Researcher: The binder covers a sheet face and its flanking loops on the target, the Vibrio MSHA biogenesis protein MshA.

The target sequence is: SLQGLKGAMQGAAGIVYGKAAIDGKDSISDRSATINLGSNNVVKLMNGYPQGNEDGIAKAVSGLEDDWSAVSGSGGTNATSISYSFKGYTSATTEKCSVSYTMVASASEPTIIVNKCN

The starting minibinder is: MTIKEVVEKLRELYREGKLTPEILKELLRKLEENGVTVTVDETPEYEDKDGIIKKDIVVYLDDGTFIVAIFRKENGEWKPAYQLIRRPDELN

Here is the predicted structure of the unmutated complex.
């Protein structure tokens, strides 16, 4: 299921990138670019991909926060990285039992890492 | 210092709550002096949804090591809030 979340993030990021590229926003790295995925679902971008925070990848993956919780200390407005664990699993850390999504201005694509539970 | 030694030191400093942006950059400089190519992406200071001032430093090393360090400002001092270190052998 962590691999499933990674796959969902990869898929959502690709869809967002495709739409951003059509709108000419695939090279904007000053955190000002957004796209609307419909129904006022506005996703903040970095080089056309969702930002690594609650306003980026979390908006891009449908229903993410229904089953997953951000790991303490990750995320925040304009953050480059956010990690998610199963909702209610309090033993998750940034390096264990989580999926981390990172997108930085110097990168051409996001880095998505599954941190195994064991 | 080798990459392995820096990673071990970063993990120790994070556990002890002593890692700061300045200390991280000092360790990276030592790697560069030993011939390691270091790519650094640092954010401006930003405010999270709880009003806490934070900054991120993301590092790529030439052996494939990936580091995310997030700091929060507490009483005028940077304290570690988040760290992820993934070494290339952890893909196996």
């Amino acid at each position: 299921s962590l691999q499933g979340l990674k796959g969902a993030m990869q898929g959502a990021a690709g869809i967002v990138y495709g739409k951003a590229a059509i709108d000419g926003k695939d090279s904007i790295s000053d955190r000002s670019a957004t796209i609307n995925l419909g129904s006022n679902n506005v996703v903040k971008l970095m080089n056309g991909y969702p930002q690594g925070n609650e306003d980026g990848i979390a908006k891009a993956v449908s229903g993410l926060e229904d089953d997953w919780s951000a790991v303490s200390g990750s995320g925040g407005t304009n953050a480059t990285s956010i990690s998610y664990s199963f909702k209610g699993y309090t033993s998750a850390t940034t390096e264990k039992c989580s999926v981390s999504y990172t997108m930085v201005a110097s990168a051409s694509e996001p880095t998505i890492i599954v941190n195994k539970c064991n | 210092m080798t990459i392995k030694e820096v990673v071990e030191k970063l993990r120790e400093l994070y556990r002890e709550g002593k890692l700061t942006p300045e200390i991280l950059k000092e360790l990276l400089r030592k790697l560069e002096e030993n011939g390691v190519t270091v790519t650094v992406d640092e954010t401006p200071e930003y405010e999270d949804k709880d009003g806490i001032i934070k900054k991120d430093i993301v590092v790529y090393l030439d052996d494939g090591t990936f580091i995310v360090a997030i700091f929060r400002k507490e009483n005028g001092e940077w304290k570690p809030a988040y760290q992820l270190i993934r070494r290339p052998d952890e893909l196996n």

Modeller: The structures and effects I describe are computed by a structural model, so they are plausible but untested. Each candidate mutates the running best binder and is compared with it. Mutations carry forward only when a candidate takes its place.

Researcher: Binder Tyr60, on strand 3, grazes target Val104 and Thr111. What does Y60F do?

Modeller: It is predicted to improve binding and becomes the running best. Phe60 rests against target Val104, a nonpolar neighbor that probably suits a ring without the hydroxyl.

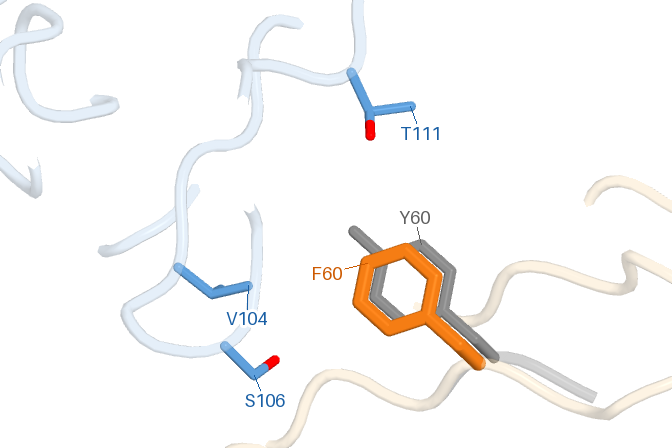
Y60F, with the old side chain gray, the new one orange, and target Val104, Ser106 and Thr111 blue. Dashes in these pictures mark polar contacts in a single prediction; the description keeps to bonds found in a majority of the models.

Researcher: And P44D, at a loop proline that brushes target Arg31?

Modeller: It is predicted to be neutral, so proline stays. Asp44 finds no lasting partner, though binder Asn92 gains a backbone hydrogen bond to target Lys6.

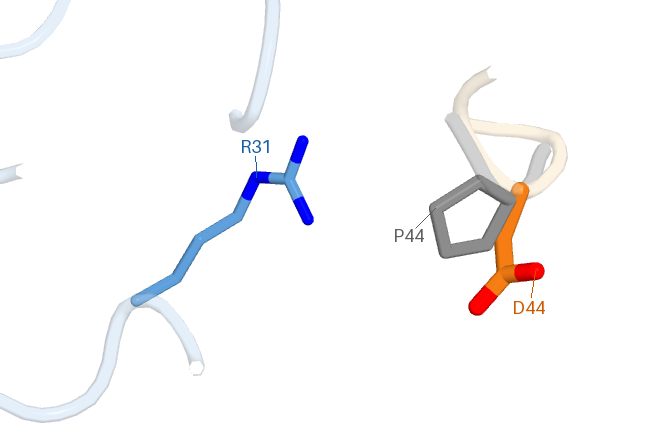
P44D beside target Arg31.

Researcher: On strand 5, binder Gln83 hydrogen-bonds through its backbone to target Thr94. What about Q83Y?

Modeller: It is predicted to be tolerated, without gain, and is set aside. Tyr83 keeps that bond and adds packing and a hydrogen bond with target Glu95, apparently to little effect.

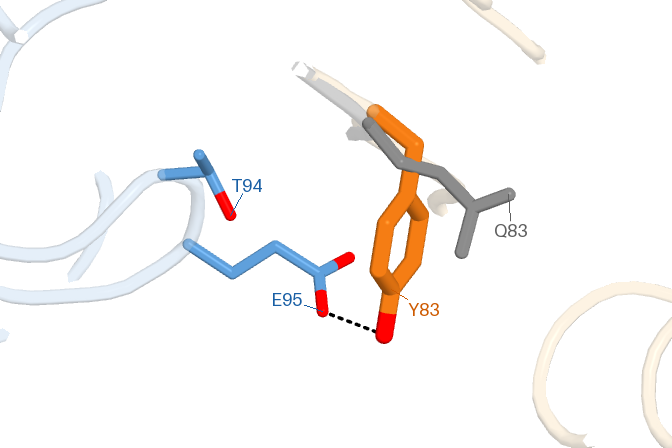
Q83Y with target Thr94 and Glu95.

Researcher: What about L19N/Q83Y/L91Q, which also replaces two loop leucines lacking stable target contacts?

Modeller: This is computed to be strongly favorable and becomes the running best. Tyr83 lies against target Thr94 and Glu95, Gln91 skims target Ile113, and Asn19 remains unengaged. Binder Tyr82 and Leu84 gain packing with target Val71 and Ile113, respectively. The sheet may seat better, but no single mutation can be credited.

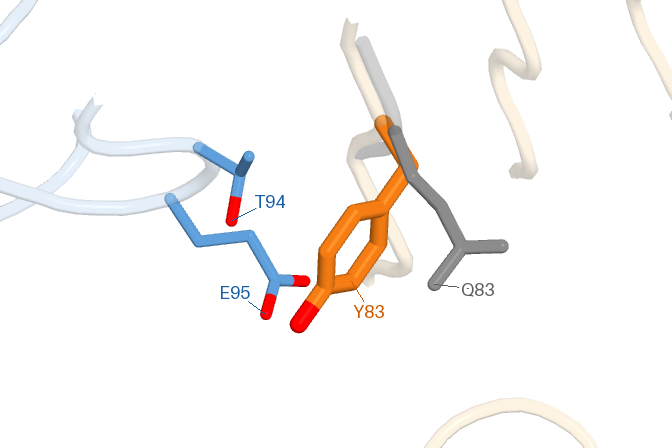
Q83Y from the triple mutant, with target Thr94 and Glu95.

Researcher: On strand 3, binder Lys54 hydrogen-bonds to the target backbone at Gly73 and Gly75, and Asp56 to target Thr80. Binder Ile70, on strand 4, meets target Ser74. How does K54I/D56E/I70Q fare?

Modeller: It is predicted to impair binding severely. Glu56 still bonds to target Thr80, but Ile54 loses contact and Gln70 only skims the loop. Losing hold of that glycine-rich loop is a plausible cause.

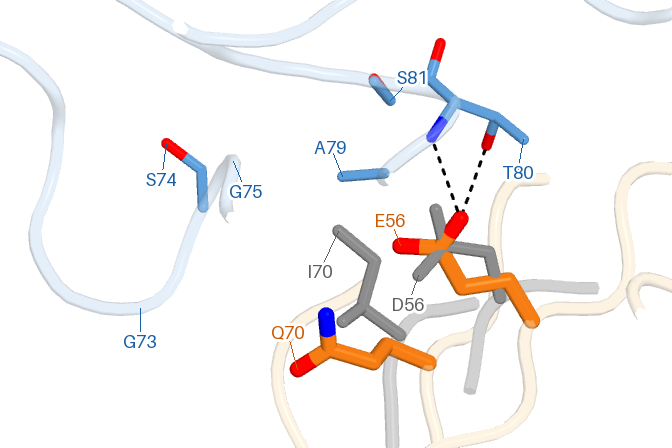
D56E/I70Q near target Gly73, Ser74, Gly75 and Thr80.

Researcher: Binder Asp56 bonds to both backbone and side chain of target Thr80, while binder Ile85's backbone bonds to target Glu95. What of D56N/I85L?

Modeller: The pair is predicted to be highly deleterious. Leu85 keeps its bond, but Asn56 loses the one to the target backbone, and binder Arg11 loses its salt bridge to target Glu95. An amide may accept hydrogen bonds less well here than a carboxylate, though neither mutation is isolated.

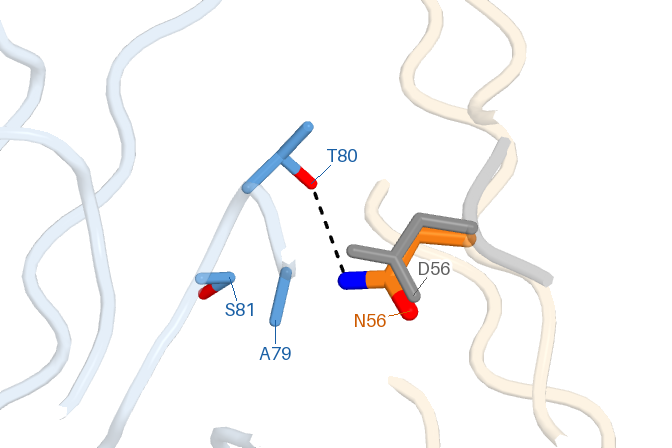
D56N with target Ala79, Thr80 and Ser81.

Researcher: And D56N/F60Y, changing the partners of target Thr80 and Val104?

Modeller: It is computed to be very unfavorable, and the binder cannot be placed reliably. There are no dependable contacts to explain it, though it undoes the earlier gain at position 60.

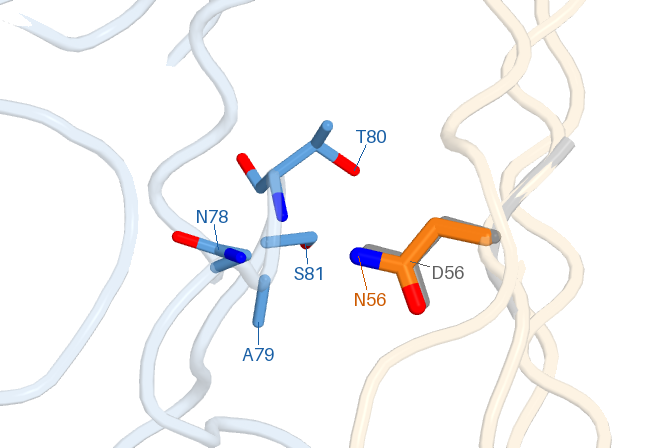
D56N overlaid on the earlier design's pose, near target Ala79 and Thr80.

Researcher: Binder Tyr46, on strand 2, covers target Gly76, Asn78 and Ala79. Binder Phe60 meets target Val104, and Leu84 spans target Glu95 and Ile113. What does Y46S/F60G/L84H do?

Modeller: It is predicted to be very damaging. Ser46 only grazes target Thr77, Gly60 loses contact, and His84 retains just target Ile113. Removing two rings probably costs packing, and glycine may loosen the strand.

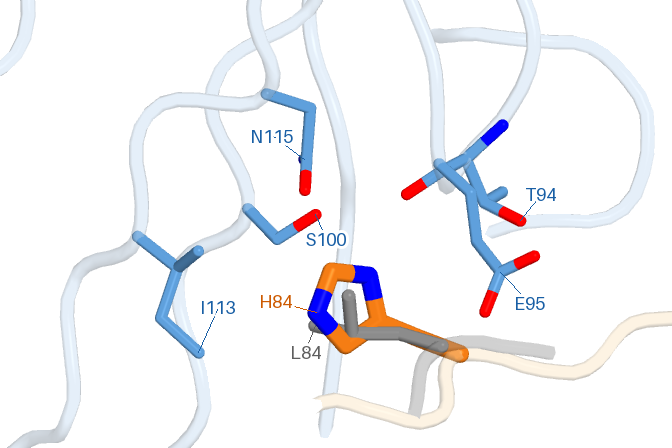
L84H near target Glu95, Ser100 and Ile113.

Researcher: What about I70A alone, at the contact with target Ser74?

Modeller: That is predicted to impair binding. Alanine seems too short to support the target loop: its contact disappears, as does binder Lys54's bond to target Gly75.

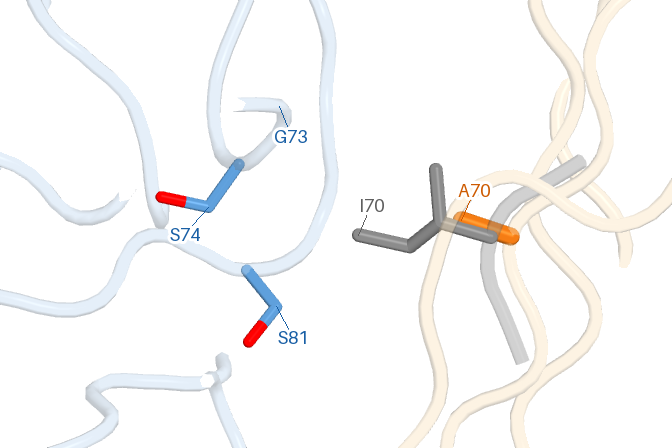
I70A with target Gly73, Ser74 and Ser81.

Researcher: Binder Phe66, on strand 4, covers target Thr102, Thr111 and Ile113, while Arg86 contacts target Ile113 and Asn115. And D56N/F66E/R86E, which also alters target Thr80's partner?

Modeller: It is predicted to be strongly deleterious, with no trustworthy placement. A charge facing that largely nonpolar patch could be costly, but the three effects cannot be separated.

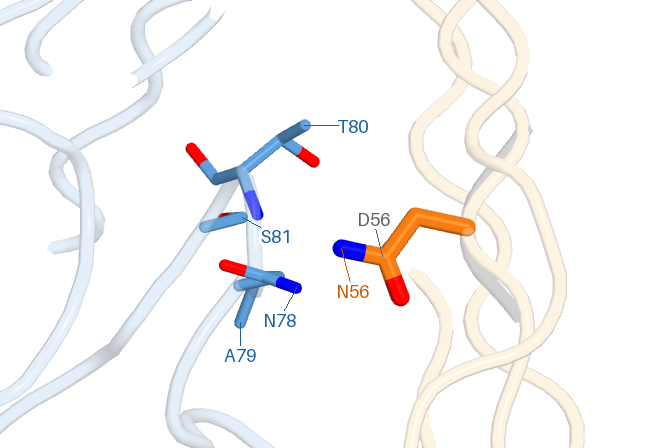
D56N superimposed on the earlier design's pose, beside target Asn78 and Thr80.

Researcher: On strand 1, binder Asp41 touches target Val104 and bonds to the target backbone at Ala105 and Ser106. What about D41E/Y46M, which also replaces the ring over target Gly76, Asn78 and Ala79?

Modeller: It is computed to be unfavorable. Glu41 preserves its contacts, but Met46 keeps only target Asn78, and binder Lys54 loses both loop bonds. Poorer loop coverage may be responsible, despite new contacts there from binder Asp48.

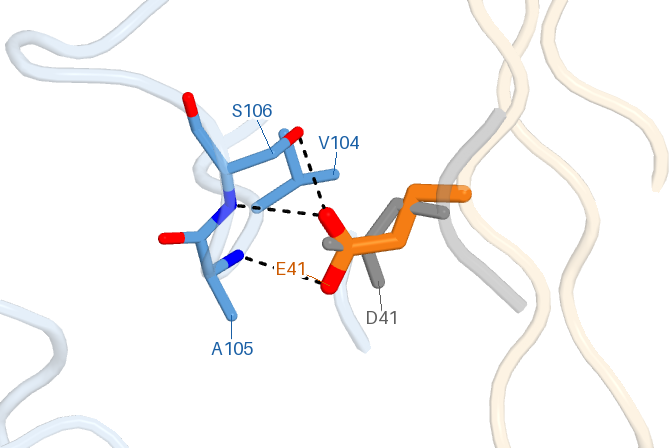
D41E with target Val104, Ala105 and Ser106.

Researcher: And Y83N, where the ring lies against target Thr94 and Glu95?

Modeller: The mutation is predicted to be damaging. Asn83 makes only a backbone bond to target Thr94. Ring packing seems useful in this background, although tyrosine alone brought no gain earlier.

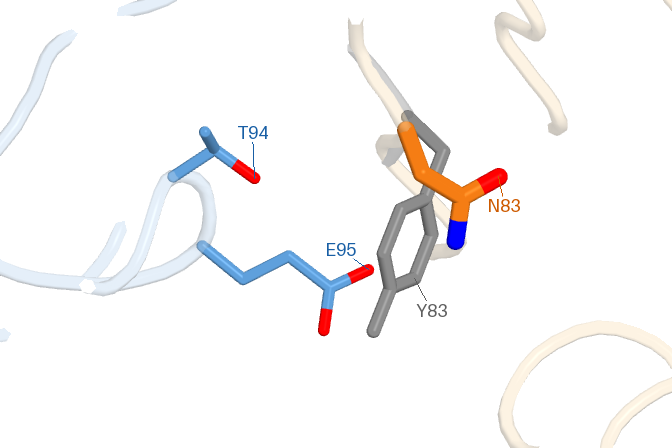
Y83N beside target Thr94 and Glu95.

Researcher: D41S/Y83K/R86I changes partners of target Ser106, Glu95 and Asn115, respectively. What follows?

Modeller: Together they are predicted to impair binding greatly. Ser41 still bonds to target Ser106. Lys83 forms a salt bridge to target Glu95, but binder Arg11 loses its own, and Ile86 cannot bond to target Asn115. The new charge pair may merely displace an existing one.

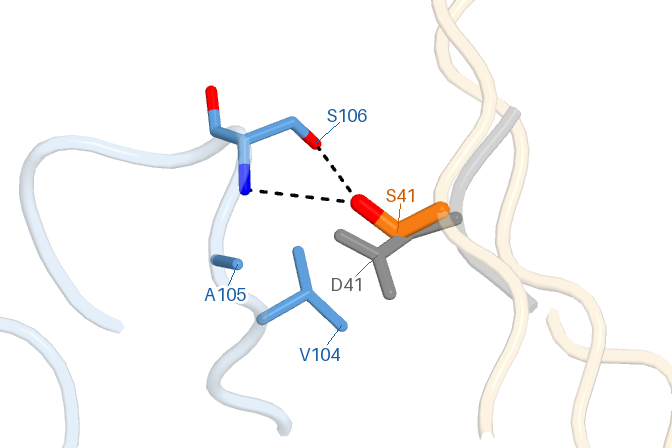
D41S with target Val104, Ala105 and Ser106.

Researcher: Binder Glu47, on strand 2, brushes target Gly76 and Thr77, and the binder's terminal Asn92 has no stable partner. What does E47R/N92E do?

Modeller: It is predicted to be beneficial and becomes the running best. Arg47 bonds backbone to backbone with target Thr77. Glu92 forms a salt bridge with target Lys6 and rests on target Val114, plausibly anchoring the tail. Either mutation could contribute.

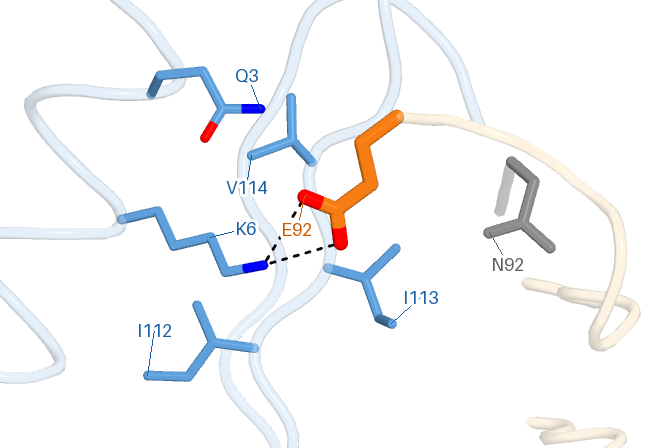
N92E near target Lys6 and Val114, with the old binder overlaid on the new pose.

Researcher: What about L84I/E92Y, changing that glutamate and the leucine against target Glu95 and Ile113?

Modeller: This is computed to be highly unfavorable. Both new side chains make only glancing contacts, and the bridge to target Lys6 disappears. Lost charge and altered branching may both matter.

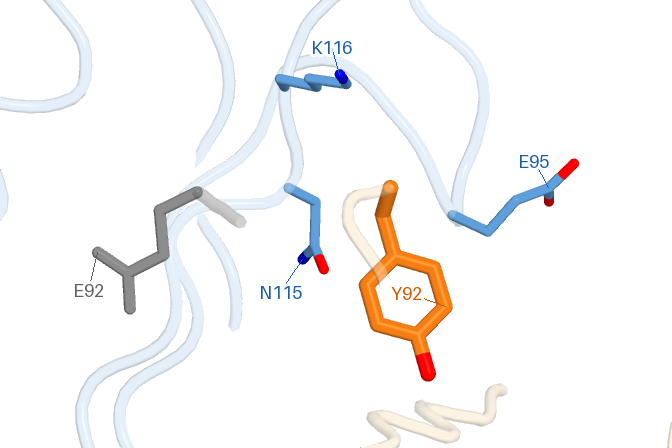
E92Y near target Glu95, Asn115 and Lys116, with the old binder overlaid on the new pose.

Researcher: Binder Val58 touches target Thr102 and Val104, and Tyr82 sits among target Val71, Gly73, Ser74, Ser83 and Thr94. And V58I/Y82V/L84W, which includes that same leucine?

Modeller: It is predicted to be severely damaging, leaving the binding arrangement uncertain. Shrinking one central side chain while enlarging two others may spoil the fit.

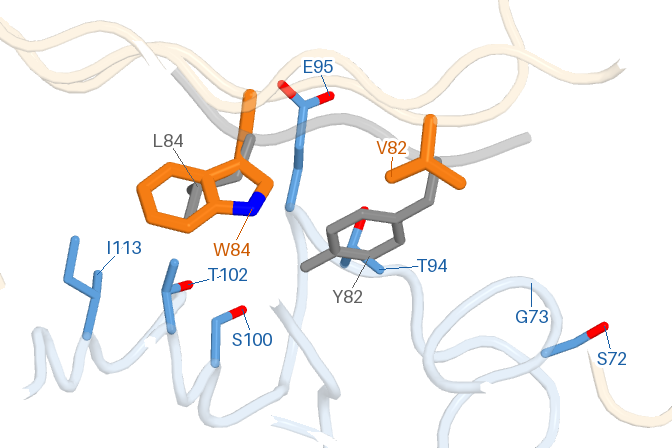
Y82V/L84W near target Gly73, Thr94, Glu95 and Ile113.

Researcher: Binder Tyr82 also hydrogen-bonds to target Ser83. What does Y82F do?

Modeller: It is predicted to be deleterious. Phe82 keeps the same packing partners but loses that bond, suggesting that the hydroxyl itself matters.

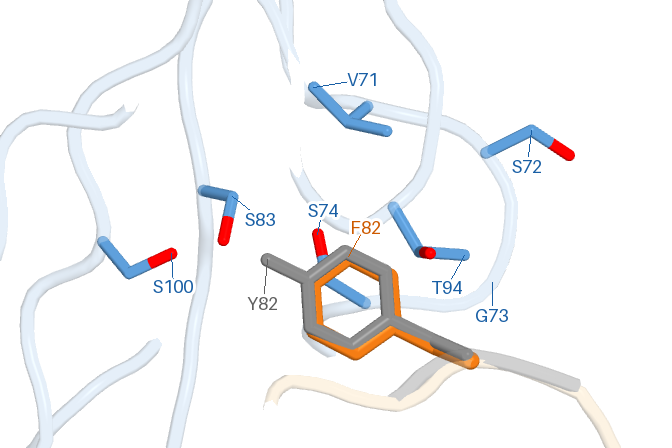
Y82F among target Val71, Ser74, Ser83 and Thr94.

Researcher: And P44D/F66I/E92N, replacing the proline near target Arg31, the ring over target Thr102, Thr111 and Ile113, and target Lys6's partner?

Modeller: The combination is predicted to impair binding sharply. Asp44 is unengaged, Ile66 retains only target Thr111, and Asn92 loses the salt bridge. P44D was neutral earlier, so the other two are likelier causes.

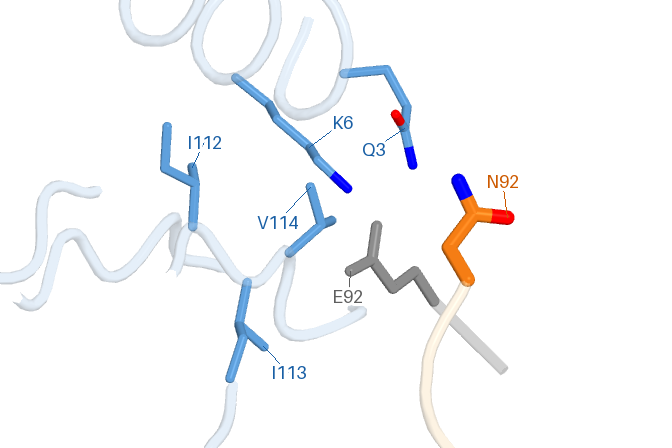
E92N near target Gln3, Lys6 and Val114.

Researcher: Which design comes out best overall?

Modeller: The one carrying L19N/E47R/Y60F/Q83Y/L91Q/N92E. These mutations are predicted to improve binding greatly over the start, with a confidently modelled interface.

Its sequence is: MTIKEVVEKLRELYREGKNTPEILKELLRKLEENGVTVTVDETPEYRDKDGIIKKDIVVFLDDGTFIVAIFRKENGEWKPAYYLIRRPDEQE

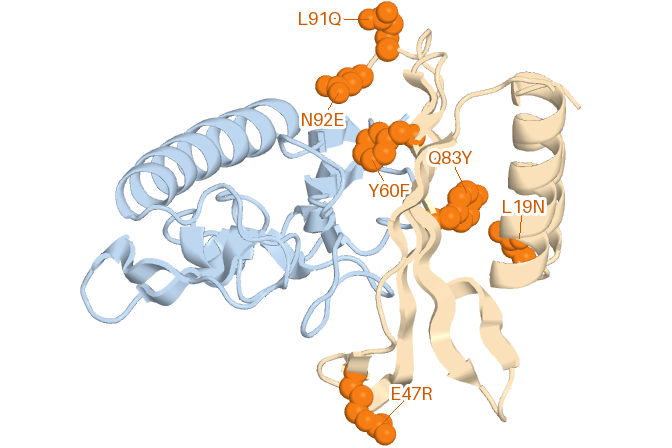
The final complex, with the target pale blue, the binder pale orange and mutated side chains as orange spheres.

Researcher: What does this target want from a binder?

Modeller: The predictions favor nonpolar side chains, binder Val58, Phe60, Phe66 and Leu84, over target Thr102, Val104, Thr111 and Ile113. Aromatic hydroxyls depend on their surroundings: phenylalanine is preferred at binder position 60, but tyrosine at 82, where target Ser83 offers a hydrogen bond.

Along the target's glycine-rich loop, they favor bulk from binder Tyr46 and Ile70, with hydrogen bonds from binder Lys54 and Asp56. Around the edges, they favor binder Arg11 and Tyr83 at target Glu95, a hydrogen-bond acceptor like binder Asp41 at target Ser106, and an acidic tail near target Lys6.

They disfavor shrinking the packing residues or removing those polar partners. Every candidate replacing binder Asp56 is also predicted to bind much worse, though that evidence, like much of the rest, comes from combined mutations.